# Nanobody variants against a Comamonadaceae Cro/CI family transcriptional regulator

Target, the Cro/CI family regulator: MKHEKIISDLGGVSEVARLCEVTPQAVSQWTGVNPENGEKREIPKARLMYLKAIRPDVFATTTASIDAEKAAA

Starting nanobody, numbered sequentially along the chain: QVQLQESGGGLVQAGGSLRLSCKASGITLSRYVTTWYRQAPGKERELVALIDVNGNTFTVDSVKGRFTISRDNVQNTVYLEMNNLKPEDTAVYYCNAKRVLRLPSYWGQGTQVTVSS

Structure prediction before any mutation:
């Protein structure tokens, strides 16, 4: 699952920042690649679970799309 | 008119237990995601546990197995049961309620938990 897509589906960096009550700069640090080690950055687990709880429609839609693709295959 | 009132904090020895309560008026907590946060002096507020509208729960790794969140819909109250308390759990604990599509959240005033070694 790409965390950049999750942020986009939630309404972008500014909206995720408002939902989590953090700065947009903090949210921007949840994506991209860490230049020191080359690893992909991710949404912190606590924030991800919070976002799933307050916007289940966004996460349920993603799950439903995956399940529909599997069934169609 | 919305009020969240935390209670159940206090001073406890390491290894002890406390149960925090977050009683709501003006809203029905079963329609809200209720989250316990904590904030120690000089530190950022951190999420500790949450319970969603369906009753699913999550706790952060630092308290997993020690803290349990639950909701009593008849009493309109969310609890945080804290076991095996450690000095690093010392903080003011706040409850927060947020509903899907509502950007403002509701906060309690906090209850102090102090864990002595």
């Amino acid at each position: 699952m790409k965390h950049e897509k999750i942020i986009s589906d939630l309404g972008g960096v500014s909206e995720v920042a408002r939902l989590c009550e953090v700065t947009p700069q903090a949210v921007s640090q949840w994506t991209g690649v860490n230049p020191e080690n080359g690893e992909k950055r991710e949404i912190p687990k606590a924030r991800l679970m919070y976002l799933k709880a307050i916007r289940p429609d966004v996460f349920a839609t993603t799950t439903a799309s995956i399940d529909a693709e599997k069934a169609a295959a | 008119q919305v009020q969240l009132q935390e209670s159940g904090g206090g001073l406890v020895q390491a290894g002890g237990s406390l149960r925090l309560s977050c009683k709501a008026s003006g809203i029905t907590l079963s329609r809200y995601v209720t989250t316990w946060y904590r904030q120690a002096p000089g530190k950022e507020r951190e999420l500790v546990a949450l319970i969603d509208v369906n009753g699913n729960t999550f706790t952060v790794d630092s308290v997993k197995g020690r803290f349990t969140i639950s909701r009593d819909n008849v009493q309109n109250t969310v609890y945080l049961e804290m076991n095996n308390l450690k000095p690093e759990d010392t903080a003011v604990y706040y409850c927060n309620a947020k509903r899907v599509l509502r950007l403002p959240s509701y906060w309690g005033q906090g209850t102090q938990v102090t864990v002595s070694s």

Every structure and outcome here reflects a computed view of the interface, not a laboratory measurement.

## CDR2 and CDR3 contacts

The first variant combined p.Phe58Ile and p.Ser105Tyr. The nanobody's Phe58 had rested against target Lys45, Ala46 and Met49, while its Ser105 hydrogen-bonded to target Glu21. The pair ranked worse than the starting design. No reliable binding pose emerged, and either the lost ring or the bulkier replacement for serine could have been responsible.

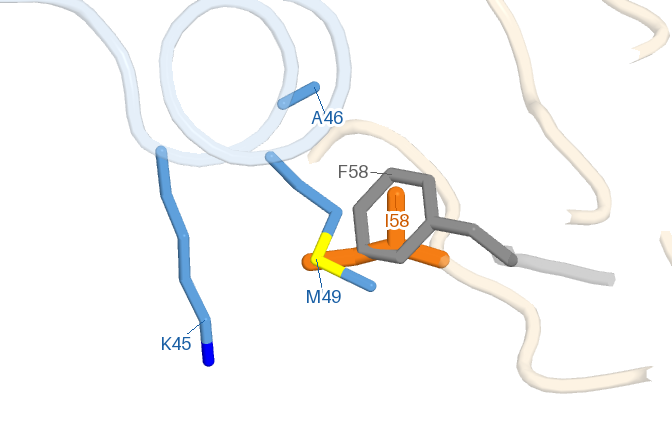
The p.Phe58Ile substitution beside target Lys45, Ala46 and Met49, with the old side chain gray, the new one orange and target residues blue. Dashes in these pictures mark polar contacts in a single prediction; a bond that most other predictions lack is treated as absent in the text.

In CDR3, p.Lys98Leu replaced a lysine lying against target Ile54. The calculation disfavored it. The nanobody could not be placed with confidence, suggesting that this position needed length or positive charge as well as hydrophobic contact.

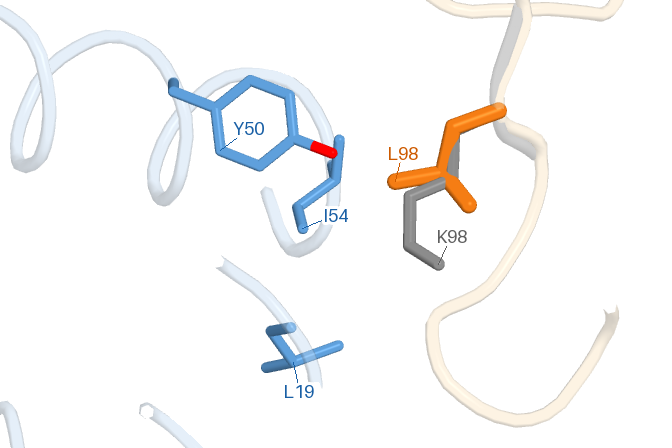
The p.Lys98Leu variant, overlaid on the earlier pose, with target Leu19, Tyr50 and Ile54.

The CDR2 substitution p.Leu50Phe enlarged a side chain that touched target Tyr50 and Ala53. Predicted affinity increased, and this became the best design so far. Phe50 kept both contacts and reached target Met49, probably covering this nonpolar helical surface more fully. Elsewhere, the nanobody's Val33 met target Tyr50, while its Lys98 formed a salt bridge with target Glu21 and its Trp107 packed against that glutamate.

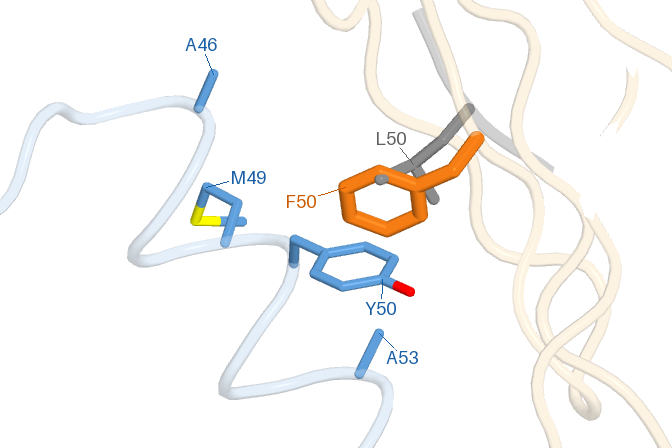
The p.Leu50Phe substitution among target Ala46, Met49, Tyr50 and Ala53.

## Around the target's Tyr50 helix

Next, p.Phe50Asn exchanged the ring covering target Met49, Tyr50 and Ala53 for an amide, while p.Asn96Phe altered a residue that only grazed target Glu21 and Tyr50. This variant ranked far worse and had no dependable pose. A small polar residue plausibly suited the nonpolar patch poorly, although crowding by Phe96 could also have contributed.

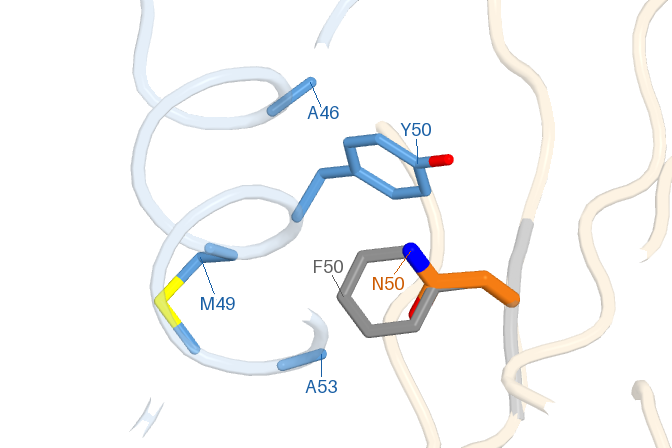
The p.Phe50Asn substitution, overlaid on the earlier pose, near target Met49, Tyr50 and Ala53.

In CDR1, p.Val33Phe enlarged a valine nestled against target Tyr50, Ala53 and Ile54. Predicted affinity decreased sharply. The model found no convincing arrangement, perhaps because a space that fitted valine had no room for a ring.

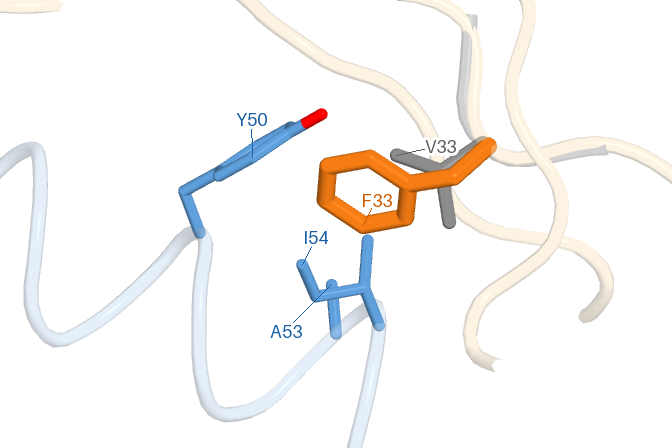
The p.Val33Phe variant, overlaid on the earlier pose, with target Tyr50, Ala53 and Ile54.

With p.Lys98Trp, an indole replaced the lysine that now touched target Leu19, Tyr50 and Ile54 and paired with Glu21. The calculation strongly disfavored it, and the pose was uncertain. Tryptophan could not form the salt bridge and probably fitted less readily than a slender, flexible chain.

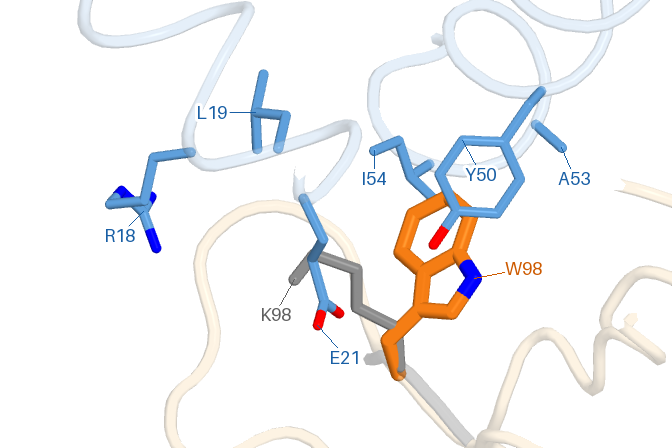
The p.Lys98Trp variant, overlaid on the earlier pose, near target Leu19, Glu21, Tyr50 and Ile54.

The substitution p.Phe58Lys put a charge where the nanobody's ring met target Ala46 and Met49. It ranked worse than the best design so far, without a trustworthy pose. Lysine likely covered these nonpolar residues less well, and nearby target Lys45 may have repelled it.

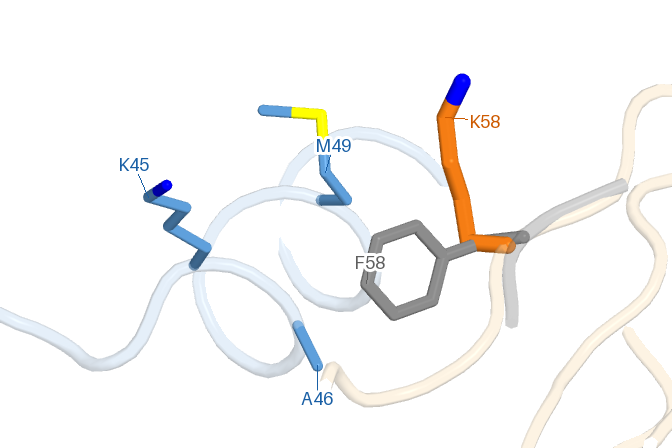
The p.Phe58Lys substitution beside target Lys45, Ala46 and Met49.

## CDR3 and the neighboring CDR1

One variant introduced both p.Lys98Arg and p.Leu101Arg. Lys98 had bridged to target Glu21 while touching Leu19, Tyr50 and Ile54; the nanobody's Leu101 had no consistent partner. The combination was favored by the calculation and carried forward.

Arg98 retained the salt bridge and the packing on target Leu19 and Ile54, adding hydrogen bonds to target Tyr50 and the backbone of Arg18 and Leu19. Arg101 lay against target Arg55 and Asp57, its backbone hydrogen-bonding to that of target Ile54. The nanobody's Trp107 lost a hydrogen bond to target Glu21. Arginine's ability to donate several hydrogen bonds plausibly helped at position 98, but neither substitution was tested alone.

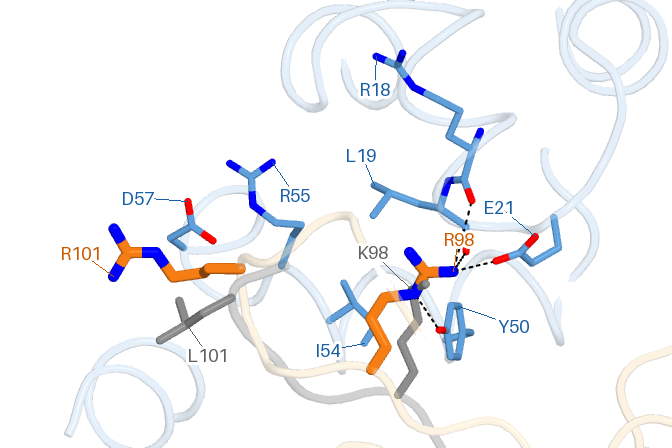
The p.Lys98Arg and p.Leu101Arg substitutions with target Arg18, Leu19, Glu21, Tyr50, Ile54, Arg55 and Asp57.

Back in CDR1, p.Tyr32Ser shortened a residue with no persistent target contact. The variant ranked better and became the best design so far. Ser32 also lacked a steady partner, although the nanobody's Phe58 regained contact with target Lys45. The contacts offered no direct explanation for the gain.

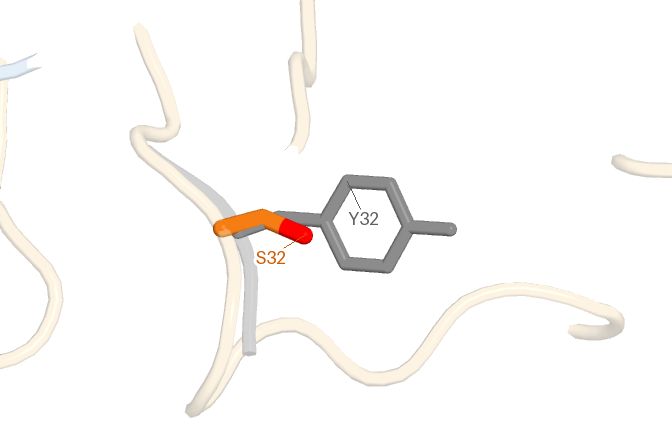
The p.Tyr32Ser substitution, with no target residue close enough to be drawn.

The pair p.Val100Phe and p.Leu103Gly changed a valine touching target Pro56 and a leucine resting on target Arg18 and Leu19. Predicted affinity decreased. Phe100 still met the proline, but Gly103 offered only a backbone hydrogen bond to target Arg18, whose positive charge now lay near the nanobody's Arg98. Packing of Phe58 on target Lys45 and of Arg101 on target Asp57 also disappeared. Lost leucine packing and charge repulsion were plausible causes, though the substitutions' effects could not be separated.

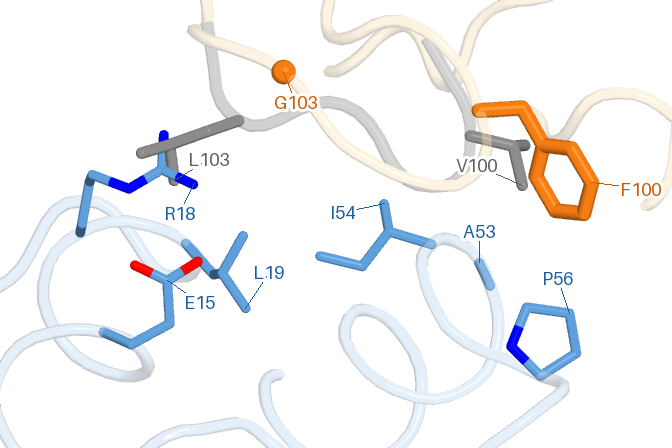
The p.Val100Phe and p.Leu103Gly substitutions near target Arg18, Leu19 and Pro56.

## The target's Glu21 and Tyr50 surfaces

In another variant, p.Thr35Asp altered a threonine that brushed target Tyr50, and p.Arg98Leu removed the arginine linking target Arg18, Leu19, Glu21, Tyr50 and Ile54. The calculation heavily disfavored the pair and settled on no clear pose. Leucine had already fared poorly at position 98, making it a likely contributor; the aspartate's share remained unknown.

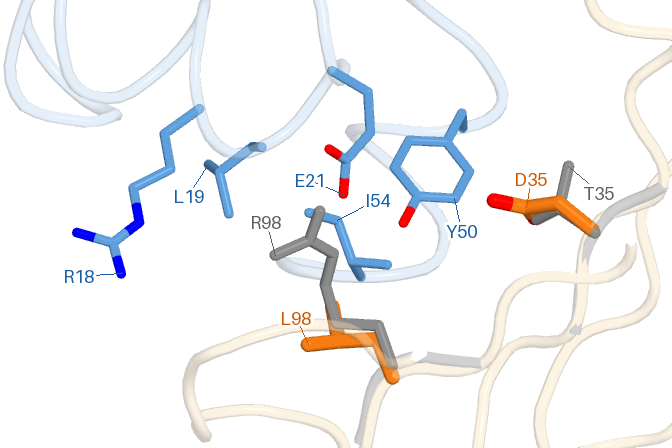
The p.Arg98Leu and p.Thr35Asp substitutions, overlaid on the earlier pose, near target Leu19, Glu21 and Tyr50.

Combining p.Phe50Leu with p.Arg98Glu restored the original leucine opposite target Met49, Tyr50 and Ala53 and reversed the charge facing target Glu21. This ranked far worse. Leu50 missed target Ala53, while Glu98 kept only a hydrogen bond to target Tyr50 and packing on Ile54. The nanobody's Val33 and Leu103 lost contact with target Tyr50 and Leu19, respectively. Both substitutions probably hurt: leucine had ranked below phenylalanine before, and glutamate could not form a salt bridge with another acid.

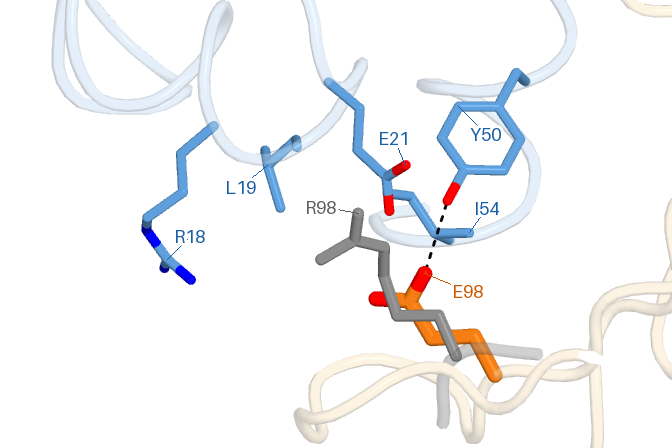
The p.Arg98Glu substitution near target Arg18, Leu19, Glu21, Tyr50 and Ile54.

On its own, p.Arg98Phe placed a ring where arginine had bonded to target Glu21, Tyr50 and the backbone of Arg18 and Leu19. Predicted affinity decreased steeply, and no credible pose was found. Hydrophobic bulk apparently could not replace those polar interactions.

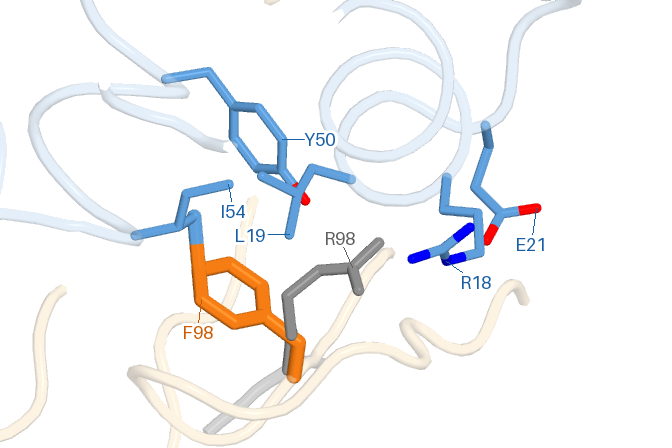
The p.Arg98Phe substitution near target Arg18, Leu19, Glu21, Tyr50 and Ile54.

The substitution p.Phe50Tyr added a hydroxyl to the ring lying on target Met49, Tyr50 and Ala53. It was strongly disfavored by the calculation. The new tyrosine still packed on target Met49 and Tyr50 and hydrogen-bonded to their backbone, but no longer touched Ala53. The nanobody's Leu47 also lost contact with target Tyr50. Accommodating the hydroxyl may have displaced the ring, costing more than the hydrogen bonds returned.

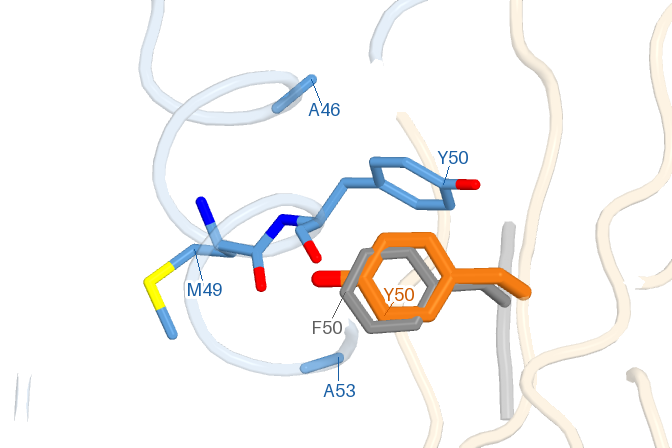
The p.Phe50Tyr substitution among target Ala46, Met49, Tyr50 and Ala53.

Together, p.Asn96Arg and p.Arg98Gly moved the arginine from its network around target Glu21 to a position with only glancing contact with target Glu21 and Tyr50. The variant ranked far worse. Arg96 took over the salt bridge and hydrogen-bonded to target Tyr50 and the Leu19 backbone, while Arg101 gained a salt bridge with target Asp57. However, Gly98 made no lasting contact, Val33 left target Tyr50, and Ser105 lost its bond to target Glu21. The relocated charge seemingly could not replace everything Arg98 had supplied, including packing on target Leu19 and Ile54.

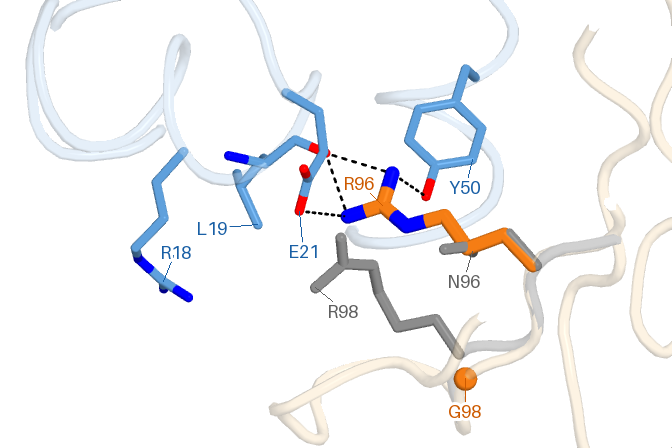
The p.Arg98Gly and p.Asn96Arg substitutions near target Arg18, Leu19, Glu21 and Tyr50, with the old binder overlaid on the new pose.

With p.Arg98Pro, a short, rigid ring replaced the arginine reaching target Arg18, Leu19, Glu21, Tyr50 and Ile54. Predicted affinity decreased greatly. Pro98 only skimmed target Tyr50 and Ile54, and the nanobody's Phe58, Val100 and Arg101 lost their respective contacts with target Lys45, Pro56 and the Ile54 backbone. Besides removing the polar network, proline may have distorted CDR3.

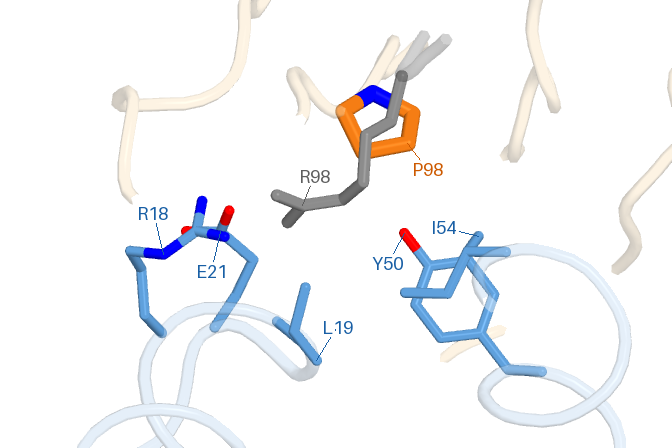
The p.Arg98Pro substitution near target Arg18, Leu19, Glu21, Tyr50 and Ile54.

## The interface as a whole

The best design overall carried p.Tyr32Ser, p.Leu50Phe, p.Lys98Arg and p.Leu101Arg. It ranked far better than the start, with a moderately confident predicted interface.

Final nanobody: QVQLQESGGGLVQAGGSLRLSCKASGITLSRSVTTWYRQAPGKERELVAFIDVNGNTFTVDSVKGRFTISRDNVQNTVYLEMNNLKPEDTAVYYCNARRVRRLPSYWGQGTQVTVSS

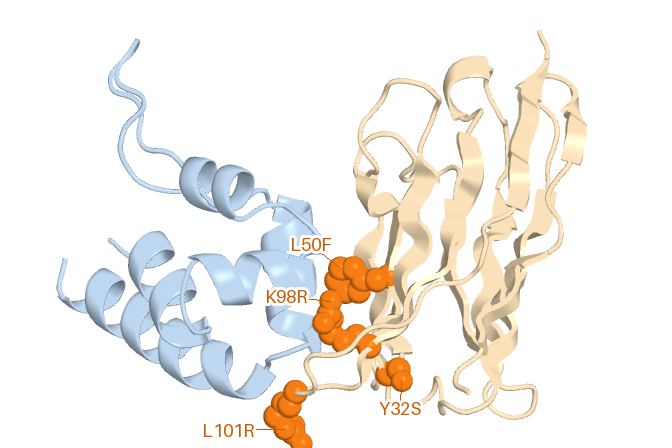
The final complex, with the target pale blue, the nanobody pale orange and side chains differing from the start as orange spheres.

The predictions favored nonpolar coverage of the target's helix from Ala46 to Ile54: compact Val33, Phe50 and Phe58 on the nanobody, supported by Leu47. They also favored a long, positive side chain at nanobody position 98, with arginine linking target Glu21, Tyr50 and the Arg18 and Leu19 backbone while packing on Leu19 and Ile54.

Around this core, the best design placed Val100 on target Pro56, Arg101 along target Ile54, Arg55 and Asp57, Leu103 on target Arg18 and Leu19, and Ser105 and Trp107 against target Glu21, though their individual contributions were not established. Serine was preferred to tyrosine at nanobody position 32 for unclear reasons. The calculation argued against a bulky ring at 33, a polar group at 50, lysine at 58, and uncharged or acidic replacements at 98.